Editing an antibody against a halobacterial FeoA protein

A proline, set in a short loop between a strand and a helix, was the landmark of an arginine-rich site on the target, a FeoA family protein from Halobacteria. The binder was an antibody Fv. Every structure and outcome here came from computer models, and none was checked in the lab.

Target sequence: MGVTTSARRLSGVNAGQRVRIRTVPDDDVRAHLLRIGLLDGPVTCRSRISNGPVIVERNGTTVALGASVADRITVSSDAD

Starting binder: VH: EVKLLESGPGLVQPSQTLSLTCTVSGFSLTSYRVSWVRQPPGKGLEWIAAISRDGSTYYNSALKSRLSINRDTSKSQVFLKMNSLQTEDTAIYFCTRDTDNSPMDYWGPGTMVTVSS VL: DIQMTQSPPSLSASLGDKVTITCQASQDISISVAWYQQKPGKAPRQLIRYASKPDLGTPSRFSGSGSGRDFSFSISNVASEDIASYYCLQQFDGRTFGAGTKLEIK

Backbone model:
């Protein structure tokens, strides 16, 4: 992979940023996010509480992801 | 059953262009990324290129200027071209199925490419 | 680009030994590491993903651990069928293999 996108942990995304969820190691969490459409395209980080949950939103659907879960989720900024 | 199979020229001369084909079955190219990985004799694995489900292409930065990957989804084929071959490009070339959550889970048997005058 | 420094380059072990192979990433990559086994003359086989999650069919004597930049892969109770080269792979941003570790049985 070239340097066209920068990957990072979801726990490091700032409020207001748009990212695409790339990997979700926990199978139950991944299935849930898939069912509610959050893996279909970019999500917006609505809020991030220090050492607490990360709130993400897409198309009016919001989800709170716990700190340890968010720390293991990989996201990228979509360059296209 | 998921299968991948590489085919290529075997022996090529320096400065020529390598053309490789990966034929897949048991999955759709619109559902999975396919990557190319090479391995010089007695040496390690090197990822070199990929084509994603949507057709986006990705290249190893050290090789990018010489590489081109494309596909024909209706024939279940992925194509790799490498220009300006040199002897250090001698390697076994593998194609492999790749996803974000399970990278390189199925591999072809590989095809040997020897670059020699 | 993310570099993966794998060590040692080779290992010699007796049957029944425990061996450990390490990989260090040039940056934080969370748990985005997979481990592959390649027997002589064969294509690689994925054994571990997400640093510690075994694939279906991976013998229980194979294990992985690590997070951030430092990762380990261990084989307990080494058997003759474990003669192979082993590779780490980062999948955090692109794909980068470690240089490999050749395991021999003495």
């Amino acid at each position: 992979m070239g340097v066209t996108t920068s990957a990072r942990r979801l726990s490091g995304v700032n409020a207001g940023q748009r990212v695409r969820i790339r990997t979700v190691p926990d199978d139950d969490v991944r299935a849930h996010l898939l069912r509610i459409g959050l893996l279909d395209g970019p999500v917006t980080c609505r809020s991030r509480i220090s050492n607490g949950p990360v709130i993400v939103e897409r198309n009016g659907t919001t989800v709170a992801l716990g700190a340890s879960v968010a720390d293991r989720i990989t996201v990228s900024s979509d360059a296209d | 059953e998921v299968k991948l199979l590489e085919s290529g020229p075997g022996l090529v001369q320096p400065s020529q262009t390598l053309s490789l084909t990966c034929t897949v079955s048991g999955f759709s190219l619109t559902s999975y990324r396919v990557s190319w990985v090479r391995q010089p004799p007695g040496k390690g694995l090197e990822w070199i290129a990929a084509i994603s489900r949507d057709g986006s292409t990705y290249y190893n930065s050290a090789l990018k200027s010489r590489l081109s990957i494309n596909r024909d989804t209706s024939k279940s084929q992925v194509f790799l071209k490498m220009n300006s071959l040199q002897t250090e490009d001698t390697a076994i070339y593998f194609c492999t199925r790749d996803t974000d959550n399970s990278p390189m889970d199925y591999w072809g048997p590989g095809t040997m490419v020897t670059v020699s005058s | 680009d993310i570099q993966m420094t794998q060590s040692p380059p080779s290992l010699s072990a007796s049957l029944g030994d425990k061996v450990t192979i390490t990989c260090q990433a040039s940056q934080d990559i969370s748990i985005s590491v997979a481990w592959y086994q390649q027997k002589p003359g064969k294509a690689p086989r994925q054994l571990i993903r997400y640093a510690s999650k075994p694939d279906l069919g991976t013998p229980s004597r194979f294990s992985g651990s690590g997070s951030g930049r430092d990762f380990s892969f261990s084989i307990s109770n080494v058997a003759s069928e474990d003669i192979a080269s082993y590779y780490c792979l980062q999948q955090f941003d692109g794909r980068t293999f470690g240089a490999g570790t050749k395991l021999e049985i003495k």

Binder residues carry H: or L: for the heavy or light chain and are numbered sequentially along each, while target residues have no prefix. At the start, CDR-L1 and CDR-L2 met that proline, Pro25, CDR-L3 lay against Ala7, Arg8 and Thr74, and CDR-H3 reached Arg22, Val24 and Arg30. Each candidate was built on the best design so far, the baseline, and compared with it.

The first candidate, L:Phe92→Tyr, ranked worse. In CDR-L3, the tyrosine touched Ala7, Arg8 and Thr74 just as phenylalanine had, and elsewhere H:Arg53 gained a salt bridge to Asp80. The added hydroxyl found no hydrogen-bond partner, which may have been a cost, but the contacts offered no clear explanation.

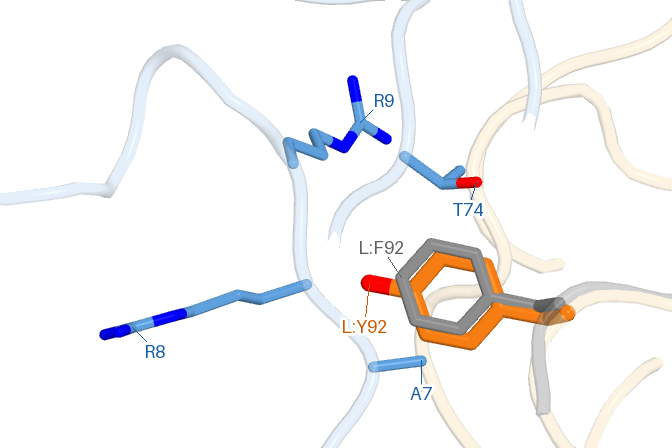
L:Phe92→Tyr beside Ala7, Arg8, Arg9 and Thr74, with the old side chain in gray, the new one in orange and target residues in blue. The close-ups each come from a single predicted structure, whose polar contacts are dashed; the text follows the consensus of the predictions, so the two can differ.

The predicted effect of L:Phe92→Ile was negative. Isoleucine kept Ala7 and Thr74 and made a backbone hydrogen bond with Ala7, but it lost Arg8, and neighboring L:Asp93 lost Ala7. New heavy-chain packing on Val3 and Thr4 did not compensate. A flat ring probably covered this surface better than a short, branched side chain.

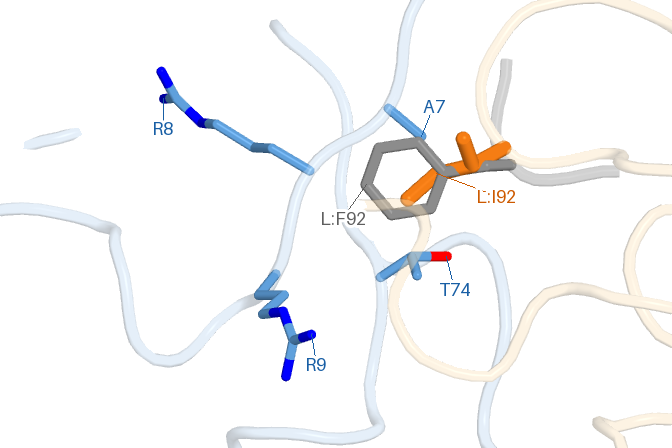
L:Phe92→Ile with Ala7, Arg8, Arg9 and Thr74.

H:Pro103→Gly/L:Ser30→Asn was predicted to be severely damaging, and the model could not place the binder reliably. H:Pro103 had made no lasting target contact, while L:Ser30 in CDR-L1 had rested against Arg9. Glycine may have loosened CDR-H3, or asparagine may have crowded Arg9, but the effects could not be separated.

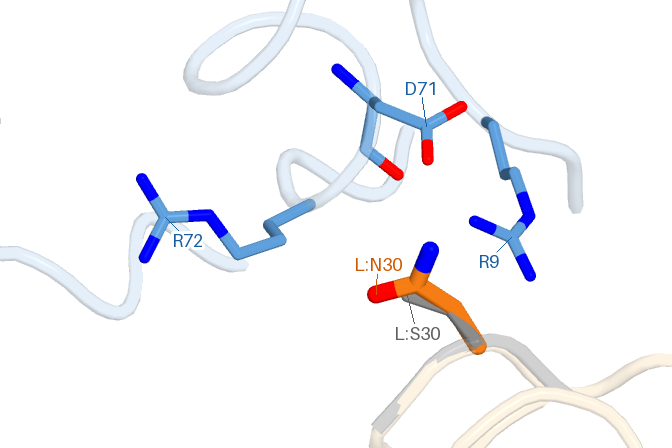
L:Ser30→Asn near Arg9, Asp71 and Arg72, with the variant overlaid on the earlier pose.

L:Ile31→Val/L:Tyr50→Leu ranked better and became the baseline. Valine in CDR-L1 stayed on Pro25 but gave up Arg72, and leucine in CDR-L2 kept tyrosine's contacts with Thr23 and Pro25. H:Asp100 gained a salt bridge to Arg22, although the like-charged H:Arg33 also came near that arginine. Smaller hydrophobic side chains may have let the binder settle more comfortably around the proline, though neither edit could be credited alone.

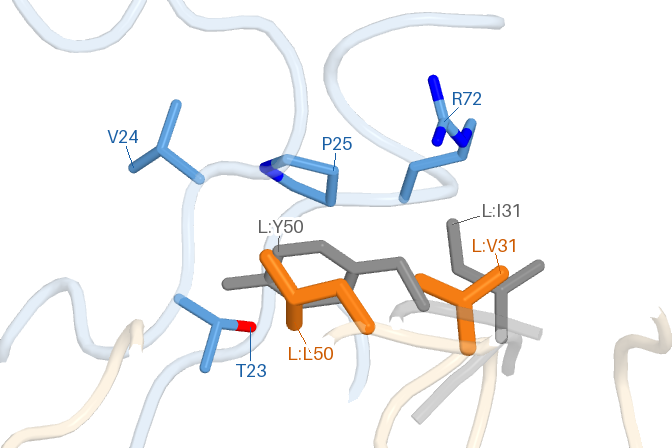
L:Ile31→Val/L:Tyr50→Leu with Thr23, Val24, Pro25 and Arg72.

L:Leu50→Ile was predicted to be tolerated, leaving the ranking about level and leucine in place. Isoleucine covered the same Thr23 and Pro25, and H:Asp100 added a backbone hydrogen bond to Thr23. This patch seemed to accept either branching pattern in an aliphatic side chain of this size.

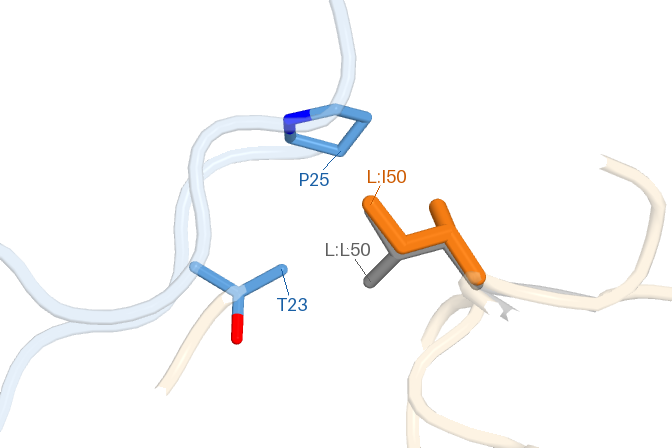
L:Leu50→Ile against Thr23 and Pro25.

L:Gln91→Pro/L:Arg95→Ser ranked far worse. In CDR-L3, L:Gln91 had only grazed Thr23, and position 95 had no persistent target contact before or after. The binder shifted, making new hydrogen bonds that included one from the proline's backbone to Arg22. However, L:Ser30 lost Arg9, L:Leu50 lost Pro25 and L:Phe92 lost Arg8. Proline's constrained backbone may have reshaped the loop at the expense of that packing.

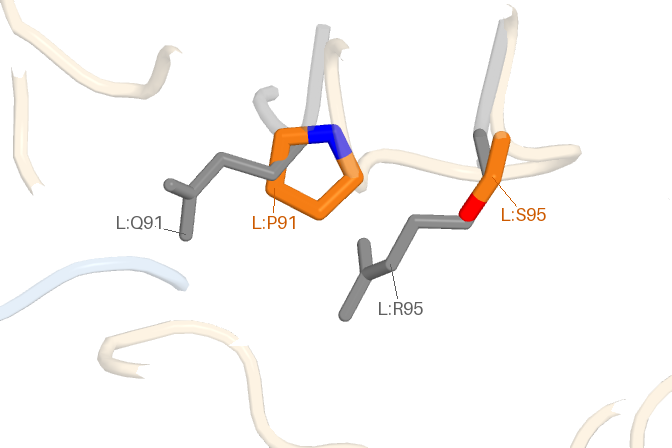
L:Gln91→Pro/L:Arg95→Ser, with the old binder overlaid on the new pose and no target residue near enough to draw.

With L:Arg95→Asn alone, the predicted effect was neutral, and the baseline stood. Neither side chain engaged the target steadily. The pose moved, the backbones of L:Gln91 and L:Phe92 hydrogen-bonded to Arg22, and H:Arg33 was no longer close to it. Since L:Arg95 appeared dispensable, proline became the likelier cause of the previous result, although serine was never tried separately.

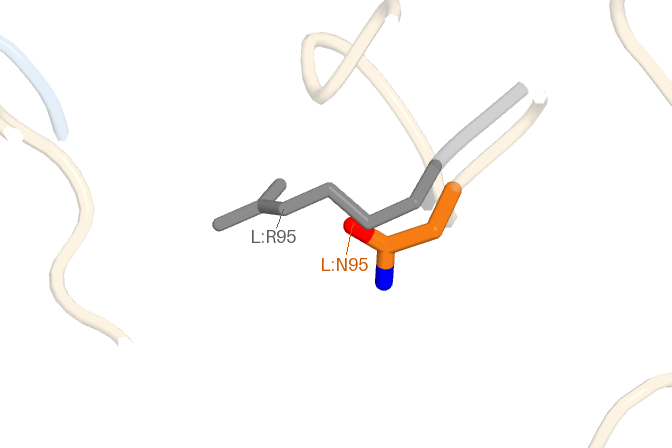
L:Arg95→Asn, with no target residue near enough to draw.

L:Phe92→Trp was predicted to be damaging. The larger ring retained Ala7, Arg8 and Thr74 and reached Arg9 as well, so lost contacts could not explain the result. With tyrosine and isoleucine also ranking worse, the likeliest reading was a surface closely suited to phenylalanine's size and shape.

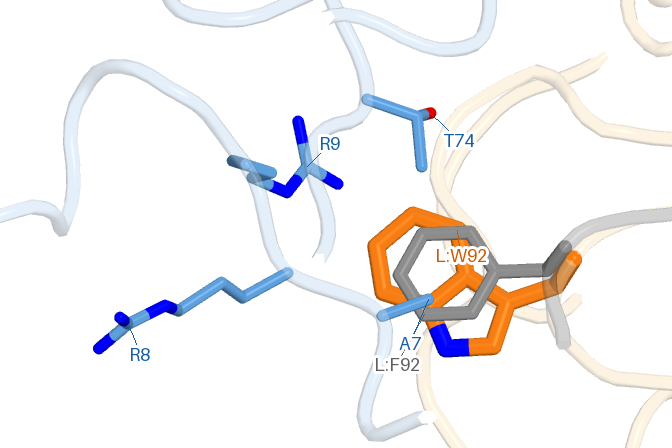
L:Phe92→Trp with Ala7, Arg8, Arg9 and Thr74.

For L:Ser30→Asp, the predicted effect was strongly negative. An acid beside Arg9 might look attractive, but aspartate merely packed against it as serine had, without a salt bridge, and the pose shifted. L:Asp28 had already paired with Arg9 in the starting design, and the target's Asp71 lay nearby, so another carboxylate may have brought repulsion and a desolvation cost with little in return.

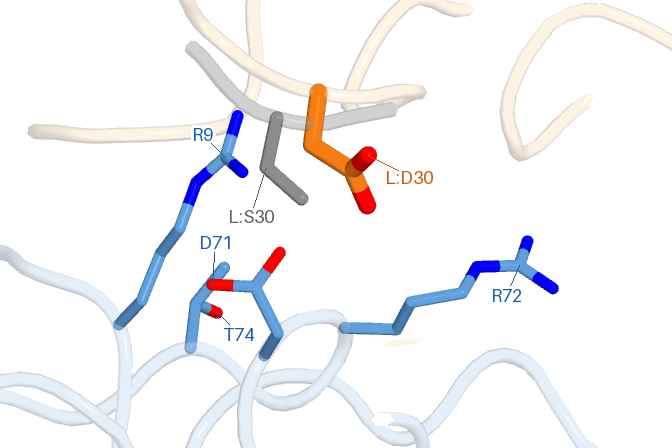
L:Ser30→Asp among Arg9, Asp71, Arg72 and Thr74.

H:Asn101→Asp ranked about the same and was not kept. In CDR-H3, asparagine had hydrogen-bonded to the Val24 backbone. Aspartate gave up that bond but packed against Arg30 and formed a salt bridge with it, while L:Lys53 gained packing on Pro25 and H:Arg33 moved away from Arg22. The exchange of one polar interaction for another looked roughly even.

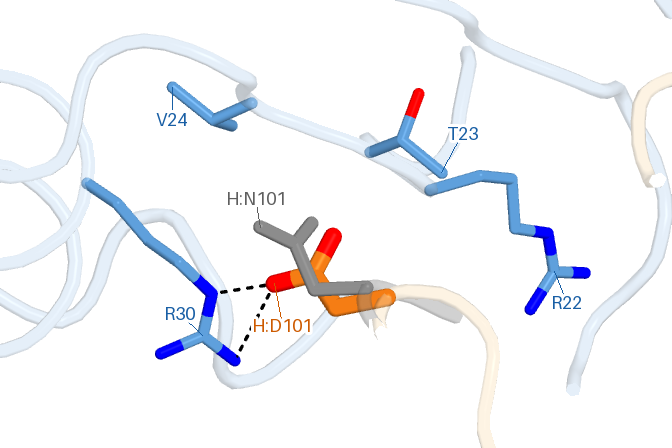
H:Asn101→Asp with Arg22, Thr23, Val24 and Arg30.

H:Asp100→Ser/L:Gly94→Val was predicted to be very damaging. Serine in CDR-H3 still lay against Arg22 but replaced the salt bridge with a hydrogen bond to its backbone. Valine in CDR-L3 lost glycine's faint contact with Val3. Removing the charge pair was a plausible cause, but so was putting a branched residue where the loop may have needed glycine's flexibility.

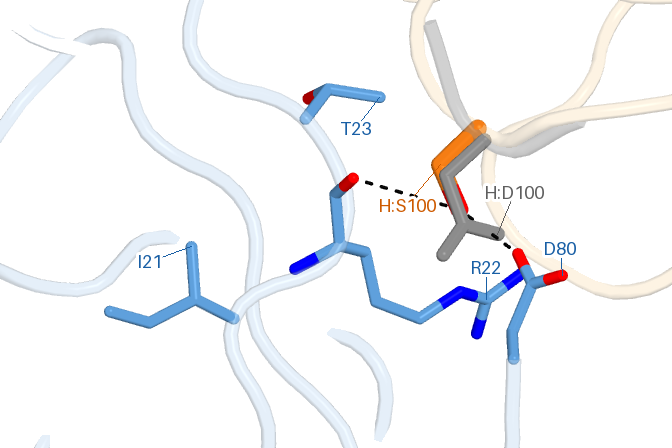
H:Asp100→Ser with Ile21, Arg22, Thr23 and Asp80.

H:Asn101→Ser/L:Lys53→Gly ranked worse. The short serine lost the Val24 hydrogen bond and only brushed Arg22, Thr23 and Arg30. In CDR-L2, glycine removed both the lysine's hydrogen bond to the Pro25 backbone and its salt bridge to Asp27. Both edits stripped polar contacts from the same stretch of target, and either could have mattered.

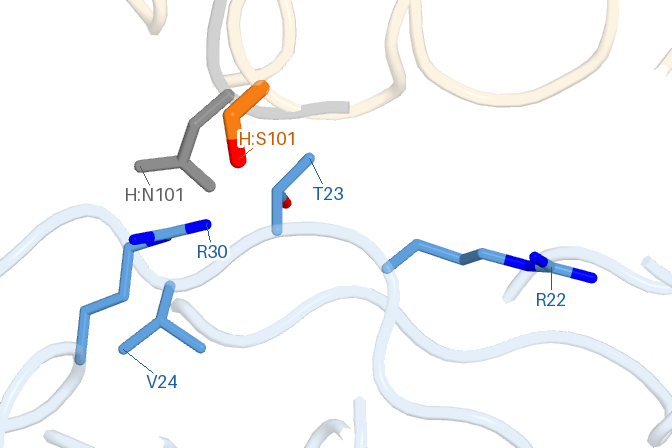
H:Asn101→Ser with Arg22, Thr23, Val24 and Arg30.

H:Asn101→Gln was predicted to be advantageous and was carried forward as the new baseline. Longer by a methylene, glutamine kept the Val24 backbone hydrogen bond while also packing on Arg30. As with aspartate, L:Lys53 gained packing on Pro25 and H:Arg33 left Arg22, so those changes alone were unlikely to explain the gain. The advantage probably lay in reaching Arg30 without surrendering Val24.

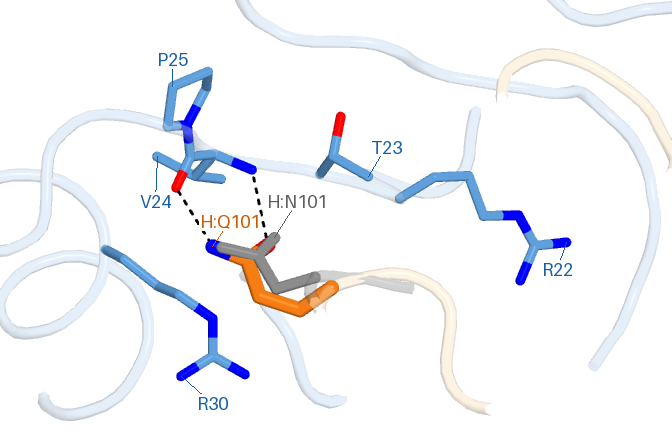
H:Asn101→Gln with Arg22, Thr23, Val24, Pro25 and Arg30.

L:Ser30→Arg/L:Phe92→Arg ranked much worse, with no dependable binding arrangement in the model. The original residues had covered Arg9 and the patch of Ala7, Arg8 and Thr74. Long, positive side chains facing Arg8 and Arg9 could have caused both repulsion and crowding, though the share due to each edit was unknown.

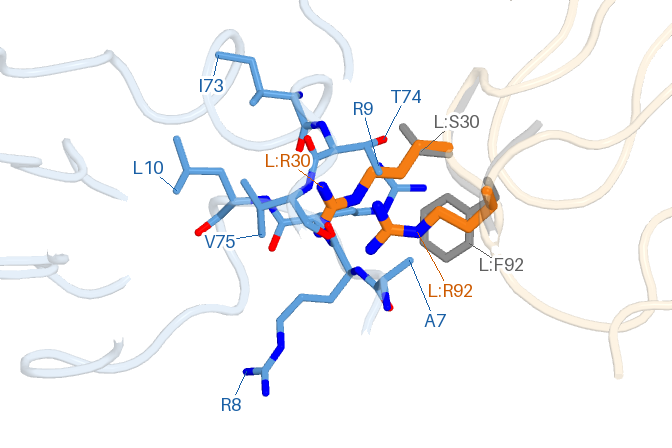
L:Ser30→Arg/L:Phe92→Arg near Ala7, Arg8, Arg9 and Thr74, with the variant overlaid on the earlier pose.

The predicted effect of L:Val31→Tyr/L:Lys53→Met was sharply negative. Tyrosine kept Pro25 and reached Arg72, as the original isoleucine had. Methionine still lay on Pro25 but could make neither lysine's hydrogen bond nor its salt bridge to Asp27, and L:Asp93 lost Ala7. The missing amine was a reasonable suspect, as was the added bulk at position 31.

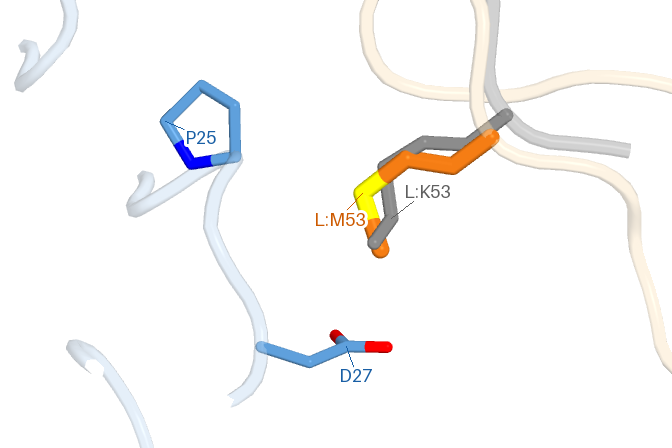
L:Lys53→Met beside Pro25 and Asp27.

H:Arg53→Lys/L:Ser30→Glu was predicted to be highly damaging, and the binder's placement became uncertain. In the baseline, H:Arg53 in CDR-H2 had formed a salt bridge with Asp80 while sitting near the like-charged Arg20, and L:Ser30 had touched Arg9. Lysine preserved the charge, whereas glutamate echoed the unfavorable aspartate at position 30. That pointed toward glutamate without clearing lysine.

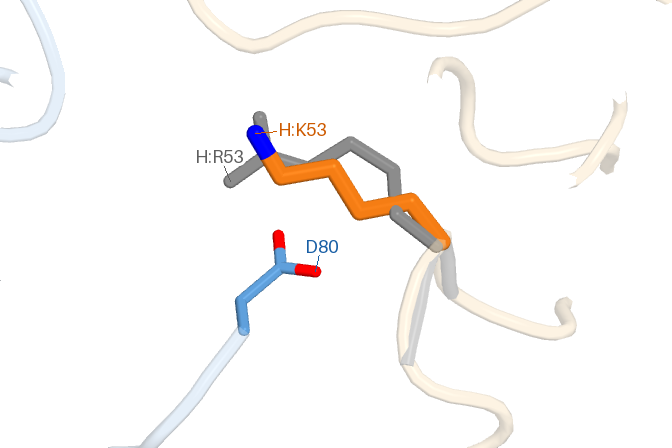
H:Arg53→Lys near Asp80, with the variant overlaid on the earlier pose.

H:Tyr59→His left the ranking essentially unchanged and was not adopted. The CDR-H2 tyrosine had made a backbone-to-backbone hydrogen bond with Gly2, while histidine only skimmed Gly2 and Val3. That bond to the target's probably flexible N-terminus seemed to contribute little.

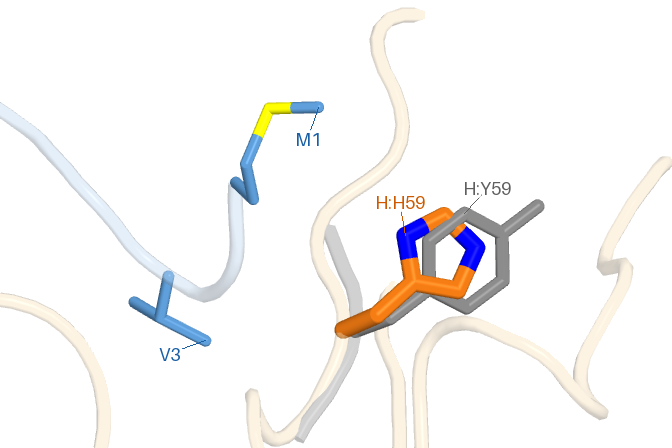
H:Tyr59→His with Met1 and Val3.

The best design overall combined L:Ile31→Val/L:Tyr50→Leu/H:Asn101→Gln. It ranked far better than the start, although its predicted interface was only moderately confident.

Final binder: VH: EVKLLESGPGLVQPSQTLSLTCTVSGFSLTSYRVSWVRQPPGKGLEWIAAISRDGSTYYNSALKSRLSINRDTSKSQVFLKMNSLQTEDTAIYFCTRDTDQSPMDYWGPGTMVTVSS VL: DIQMTQSPPSLSASLGDKVTITCQASQDISVSVAWYQQKPGKAPRQLIRLASKPDLGTPSRFSGSGSGRDFSFSISNVASEDIASYYCLQQFDGRTFGAGTKLEIK

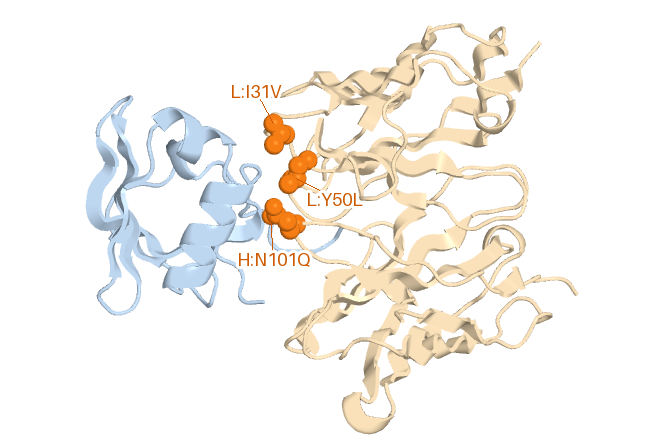
The final complex, with the target in pale blue, the binder in pale orange and the side chains that differ from the start as orange spheres.

Taken together, the predictions favored compact hydrophobic side chains around Pro25, with valine at L:31 alongside leucine or isoleucine at L:50. Nearby, they favored an amide at H:101 long enough to span the Val24 backbone and Arg30. Phenylalanine was preferred at L:92, over Ala7, Arg8 and Thr74, and small, neutral serine at L:30, beside Arg9. The charge pairs of H:Asp100 with Arg22 and L:Lys53 with Asp27 looked worth keeping, although the evidence came only from paired edits. The pairs of L:Asp28 with Arg9 and of H:Arg33 and H:Arg53 with Asp80 were also present, but were never tested in isolation.

The models accepted asparagine at L:95 and histidine at H:59. They argued against an acid at L:30 and against larger rings or isoleucine at L:92. Less directly, they warned against other enlargements at L:30, proline at L:91 and new arginines facing Arg8 and Arg9. On this target they favored a close fit that preserved the existing polar contacts over simply touching more of the surface.